A nanobody against a peptidase M15C domain-containing protein

A small alanine near the end of a helix, flanked by a lysine and a histidine, was the landmark of this site on a peptidase M15C domain-containing protein. The starting nanobody gathered both framework and loop residues around it. All structures here were computed, and each outcome came from a prediction of the interface, with nothing measured in an assay.

The target sequence was: MINTRDIAALHPIVAAKARAFLESCNAQGIELLVTSTYRDHDSQDALYAQGRSRPGKKVTNAKGGQSFHNWRVAFDVVPLRLGKPVWGTACEDRRLWLRIGAIGKAHGLDWAGDWTRFREYPHFQYTGGRSLADFQAGKGL

The starting nanobody, numbered sequentially rather than by an antibody scheme, was: QVQLVESGGGLVQAGGSLRLSCAASGSDSDIDIAGWYRQAPGKQRELVAAIFDKNILNYADSVKGRFTLSRDNAKNTVYLQMNSLKPEDTAVYYCNVFLDLEYWGQGTQVTVSS

Modelled complex:
Amino acid sequence: MINTRDIAALHPIVAAKARAFLESCNAQGIELLVTSTYRDHDSQDALYAQGRSRPGKKVTNAKGGQSFHNWRVAFDVVPLRLGKPVWGTACEDRRLWLRIGAIGKAHGLDWAGDWTRFREYPHFQYTGGRSLADFQAGKGL
Amino acid sequence: QVQLVESGGGLVQAGGSLRLSCAASGSDSDIDIAGWYRQAPGKQRELVAAIFDKNILNYADSVKGRFTLSRDNAKNTVYLQMNSLKPEDTAVYYCNVFLDLEYWGQGTQVTVSS
Repeated sequence: MINTRDIAALHPIVAAKARAFLESCNAQGIELLVTSTYRDHDSQDALYAQGRSRPGKKVTNAKGGQSFHNWRVAFDVVPLRLGKPVWGTACEDRRLWLRIGAIGKAHGLDWAGDWTRFREYPHFQYTGGRSLADFQAGKGL
Repeated sequence: QVQLVESGGGLVQAGGSLRLSCAASGSDSDIDIAGWYRQAPGKQRELVAAIFDKNILNYADSVKGRFTLSRDNAKNTVYLQMNSLKPEDTAVYYCNVFLDLEYWGQGTQVTVSS
């Protein structure tokens, strides 16, 4: 099972965008921690089982192959403030997240903070206009 | 309140040129991040060109060498010079700026006939 935070585990096109995005954020005084990149199907199924067939809190509604992380085209970040993750999304934290989202989009990434359904401020991806079904059918980037 | 006014779209024959403008009003802040995005019917909105951190420009591969993004800070305006236009450039073009918050223009139609 593979569940990594390594940018090199992303599809090369996505990795290049992710590196440029992180560099731009850093140049603007925003330090980001990459918290997730690639997860294989088995790791995704294990996460899905948590809080269902296995103990713990539910952390995903996606089975193996149902997350863009399974296809090397998504990654999660969190900004650091004085070395500590900023998980909050209200007030000044929301402004910080909006700025991070804007920088990511300016690098051609899709930002899940703009989604009306299943909004995720940490999540960025690049699918090249392909759907999840396309990736499942082997029609990826 | 911040308002974005987009202009410069229209119908043009393949090989032609258009210049899009996006003027921001109602803010004391300088434009921090600015860009143009486009959306063709039935497709996702995609980045065309963005400028941030003063000296960094990012262009979609499909427009490199043909489109030039620029800004005039005195007028708080962002421009997209589109040369050598192709039918596949047909889309609604949206200005996007980040001042204190993120703002989007209403969109301007660009149609390239061939």

That alanine was target Ala106. The binder's Leu47, Ala50 and Phe52 rested against it, while Tyr37 and Asn58 hydrogen-bonded to its backbone. Further along the helix, binder Ile33 touched target Ile103, and binder Phe98 lay across Leu98, Arg99 and Ala102. Salt bridges joined binder Asp32 to Arg99 and binder Glu102 to Lys105. This design was the first reference, the running best against which each variant was compared.

The variant I33T/F52Y was expected to be a much weaker binder, and no reliable pose emerged. In CDR1, Ile33 had covered target Ile103; in CDR2, Phe52 had met Ser24, Ala106 and His107. Each mutation brought a hydroxyl to a largely nonpolar contact, a plausible cost, though their effects could not be separated.

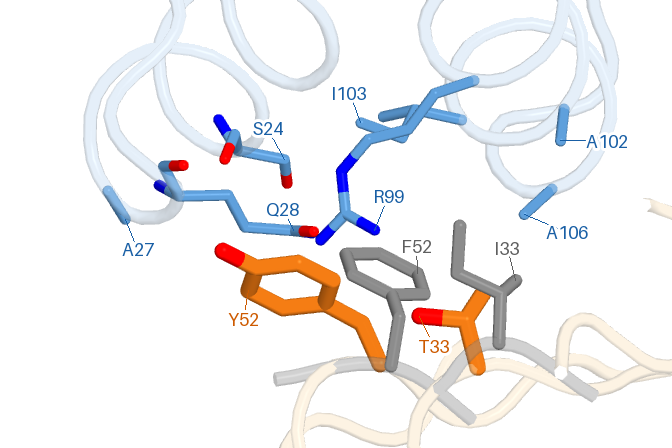
I33T/F52Y laid onto the reference pose near target Ser24, Ile103 and Ala106, with old side chains gray, new ones orange and target residues blue. Here and below, any dashes link polar atoms that lie close in one sampled model; a bond that most other predictions lack is treated as absent in the text.

E102Q, in CDR3, ranked lower. Glutamate had paired with target Lys105 while sitting near the like-charged Asp114. Glutamine removed that possible repulsion but reduced the salt bridge to a hydrogen bond, and binder Tyr37 lost its bond to Ala106. In this setting, the trade appeared unfavorable.

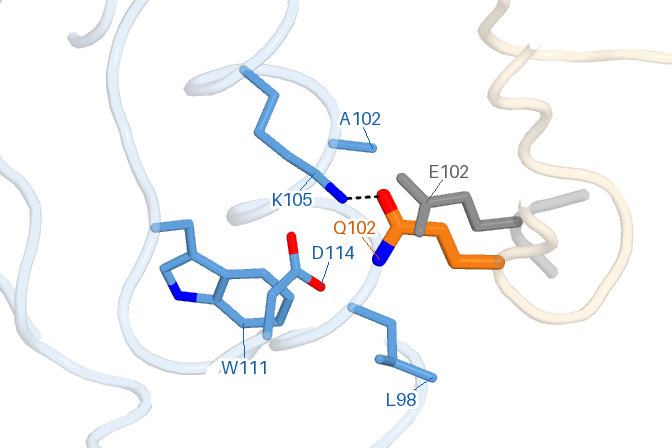
E102Q beside target Lys105 and Asp114.

N58R, in CDR2, was expected to reduce affinity. Arginine kept the bond to the Ala106 backbone and reached His107, and binder Leu99 gained a backbone bond to Arg95. However, binder Tyr37, Leu47 and Ala50 lost their packing against Lys105, Gly108 and Ala106, respectively. The longer side chain may have unsettled its neighbors.

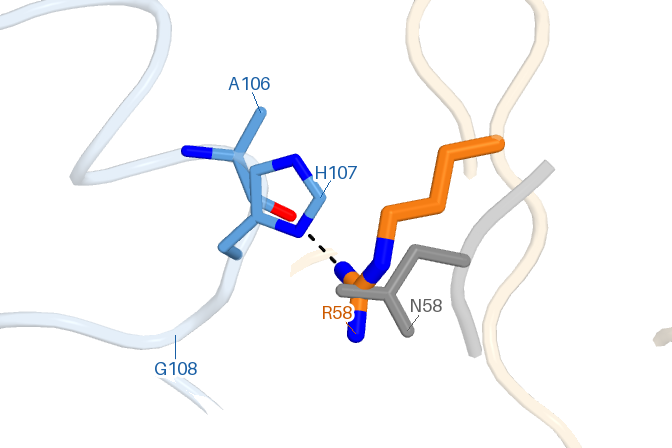
N58R with target Ala106, His107 and Gly108.

D32K/N58M ranked far lower and could not be placed with confidence. Lysine put a positive charge where aspartate had paired with target Arg99, and methionine lacked the amide that had bonded to Ala106. Either could have been responsible.

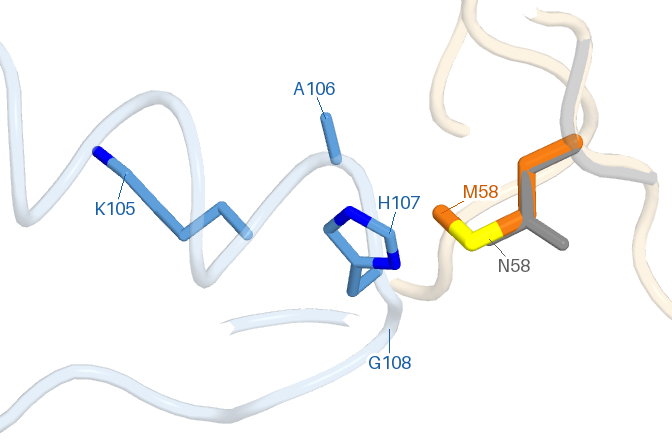
N58M laid onto the reference pose near target Ala106 and His107.

I33L/A50L was expected to reduce affinity sharply, and its pose was also uncertain. Leucine altered the branching of the side chain facing target Ile103 and added bulk where Ala50, in CDR2, had met Ala106. Crowding was a reasonable explanation, but neither mutation was tested alone.

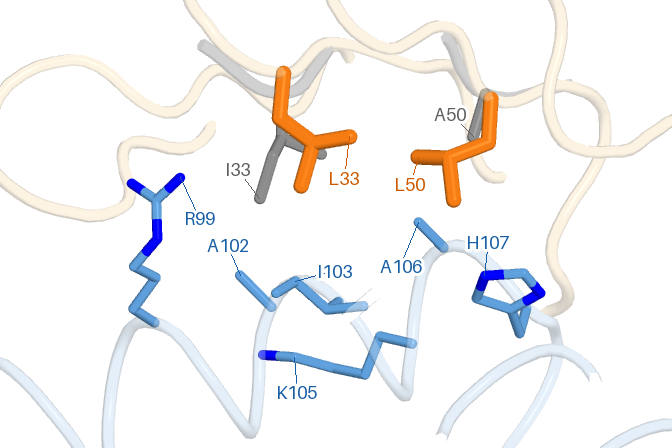
I33L/A50L laid onto the reference pose near target Ile103 and Ala106.

N58F was expected to be a far weaker binder, with no dependable pose. A phenyl ring could not supply asparagine's hydrogen bond to the target's Ala106 backbone. Together with the arginine result, this suggested that the position preferred a side chain both compact and polar.

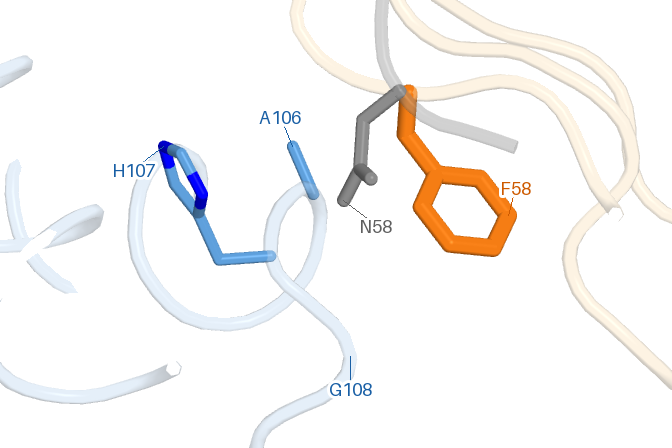
N58F near target Ala106, His107 and Gly108.

D53H, in CDR2, ranked about level with the reference and was not kept. Aspartate and histidine alike only grazed target Gln28. Binder Phe52 gained contact with Gln28 but left Ala106 and His107, and Tyr37 stopped packing against Lys105, with no clear net effect.

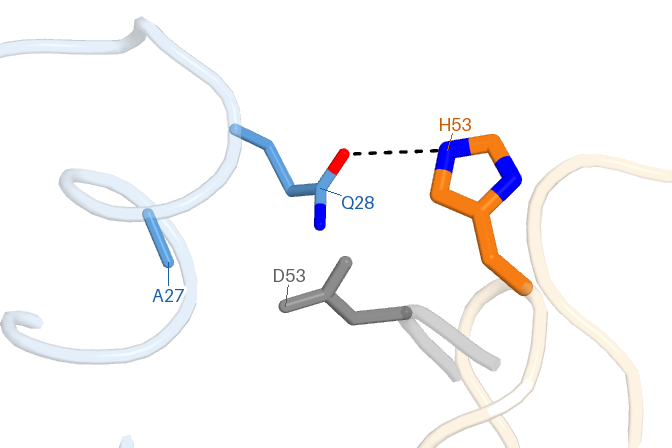
D53H beside target Ala27 and Gln28.

D32E/F52I was expected to enhance affinity and became the reference. Glutamate preserved the salt bridge to target Arg99 on a longer arm. Isoleucine retained the ring's contacts with Ala106 and His107, while exchanging Ser24 for Gln28. The extra reach, the smaller hydrophobe or both may have improved the fit.

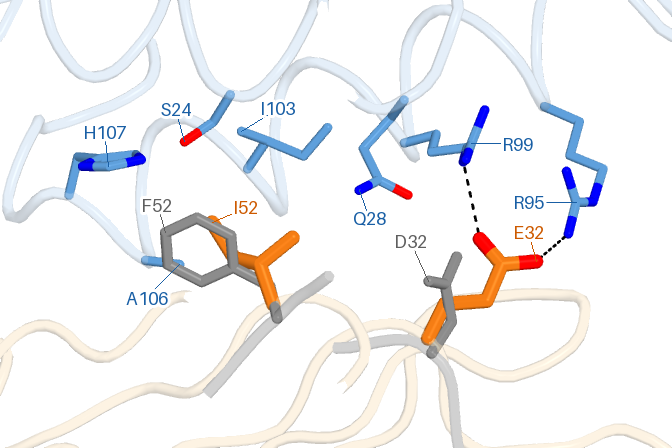
D32E/F52I with target Gln28, Arg99, Ala106 and His107.

I33V ranked higher and was carried forward. Isoleucine had by now touched target Ala102 and Ile103; valine held only Ala102, while binder Ile52 picked up Ile103. Removing one carbon may have let these hydrophobic neighbors settle together. Yet binder Tyr37 lost packing on Lys105 and its bond to Ala106, and Leu47 left Gly108, so the contacts did not fully explain the gain.

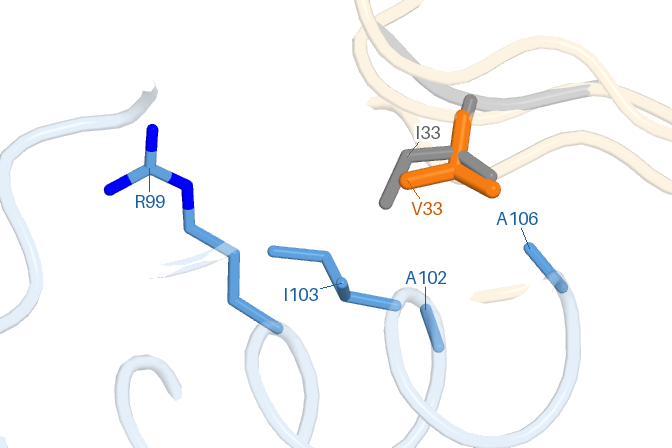
I33V facing target Ala102 and Ile103.

D53T/I56N, both in CDR2, was expected to be a weaker binder. Threonine scarcely reached target Gln28, against which Asp53 had been packing, and asparagine replaced Ile56's packing on Ser24 with a hydrogen bond. Binder Asp100 gained a backbone bond to Arg95, but Ile52 lost Ile103. The new polar contacts perhaps failed to repay the lost nonpolar ones.

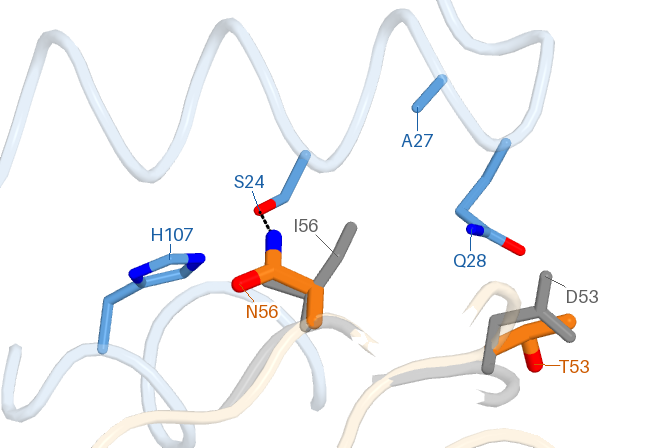
D53T/I56N near target Ser24 and Gln28.

D53G was expected to be a stronger binder and became the next reference. Glycine all but gave up aspartate's contact with target Gln28, so contacts offered no explanation. It may have allowed CDR2 a more comfortable turn.

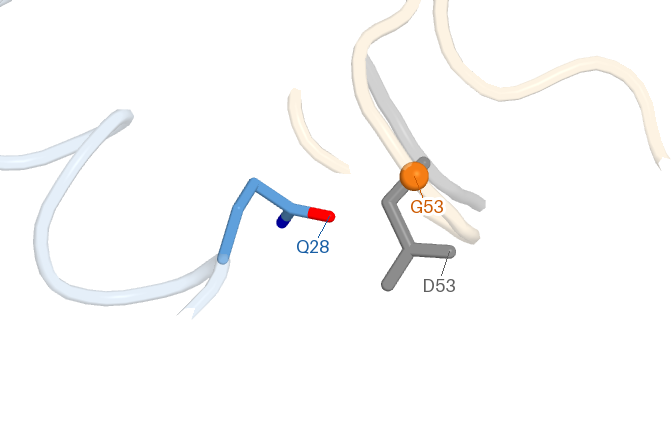
D53G beside target Gln28.

V33L/F98A ranked far lower. In this reference, Val33 touched target Ala102 and Ile103, and Phe98, in CDR3, spanned Arg95, Leu98, Arg99 and Ala102. Leucine kept only Ala102, which the new alanine merely brushed. Binder Leu57 reached His107, but Ile52 lost Ala106 and His107, and Glu32 no longer packed against Arg99. The loss of coverage along the helix probably mattered, although the two mutations remained confounded.

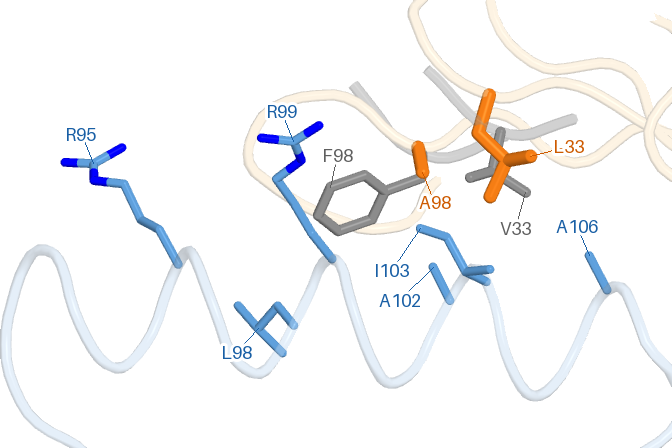
V33L/F98A facing target Leu98, Arg99, Ala102 and Ile103.

V33W/D100K was expected to reduce affinity greatly and yielded no trustworthy pose. Tryptophan may have been too large for valine's place against target Ala102 and Ile103. In CDR3, Asp100 had bonded to Arg95 through its backbone, and lysine there may have been repelled by the arginine.

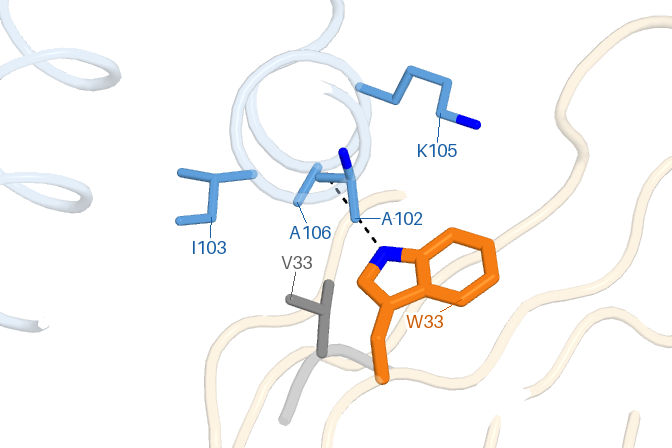
V33W laid onto the reference pose near target Ala102 and Ile103.

F98G was expected to be a much weaker binder. Glycine made no lasting target contact, and the only gain was binder Leu47 touching Gly108. This single mutation isolated the importance of phenylalanine, whose ring presumably sheltered Leu98, Ala102 and the nonpolar stems of Arg95 and Arg99 from water.

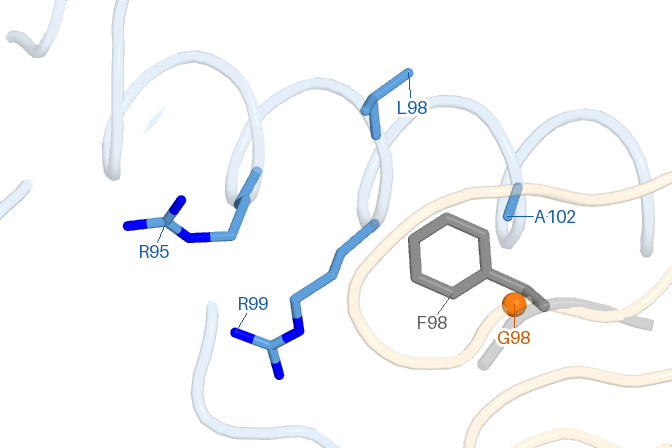
F98G opposite target Arg95, Leu98, Arg99 and Ala102.

L99M/E102S, both in CDR3, left the expected affinity about unchanged and was not adopted. Methionine kept leucine's backbone bond to target Arg95, while serine gave up both the Lys105 salt bridge and the like-charge pairing with Asp114. Binder Tyr37, Gln44 and Leu47 gained packing on Lys105, Gly129 and His107, respectively, and Glu32 lost packing on Arg99. Despite the E102Q result, the bridge seemed dispensable here, perhaps because other changes compensated.

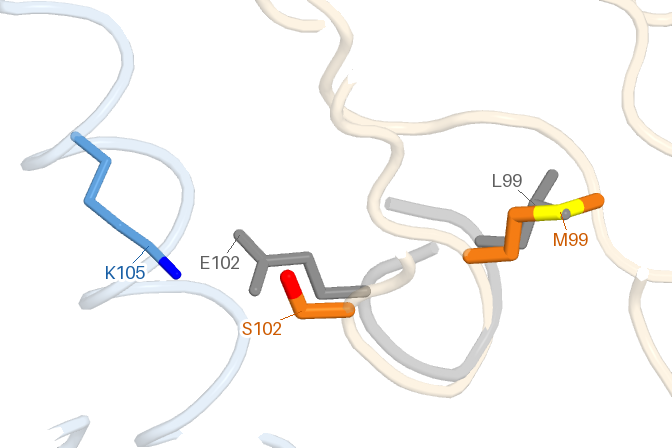
L99M/E102S near target Lys105.

The best design overall was D32E/I33V/F52I/D53G. It ranked far higher than the start and had a confidently predicted interface, in which Glu32 bridged to both Arg95 and Arg99 of the target.

Its sequence was: QVQLVESGGGLVQAGGSLRLSCAASGSDSDIEVAGWYRQAPGKQRELVAAIIGKNILNYADSVKGRFTLSRDNAKNTVYLQMNSLKPEDTAVYYCNVFLDLEYWGQGTQVTVSS

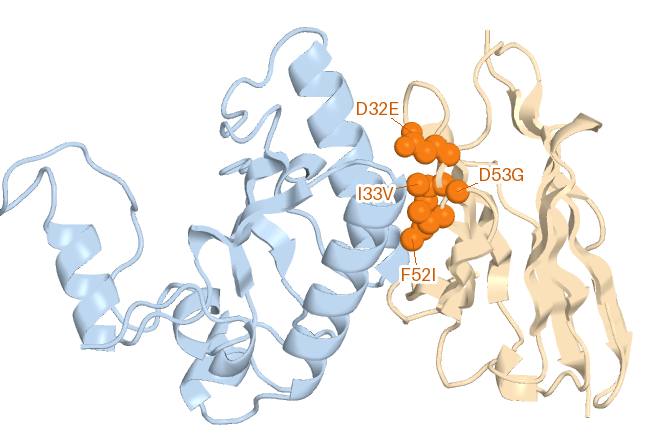
The final complex, with the target pale blue, the binder pale orange and side chains differing from the start as orange spheres.

The predictions favored a binder that covered the target helix from Arg95 to His107 with closely fitted hydrophobes: phenylalanine at binder position 98, valine at 33 against Ala102 and Ile103, and isoleucine at 52, with Leu47 and Ala50 nearby, over Ala106. Around these, they favored an acid at 32 facing the arginines, asparagine at 58 for the Ala106 backbone, and glycine at 53. The best design also kept backbone bonds from positions 99 and 100 to Arg95, and Tyr37's bond to the Lys105 backbone. Glutamate at 102 was a reasonable choice, though not always required.

The clearest things to avoid were removing the ring at 98 and placing a bulky residue at 58. Lysine at 32 or 100, residues larger than valine at 33 or than alanine at 50, and hydroxyls at 33 or 52 also looked unfavorable, although most of that evidence came from paired mutations.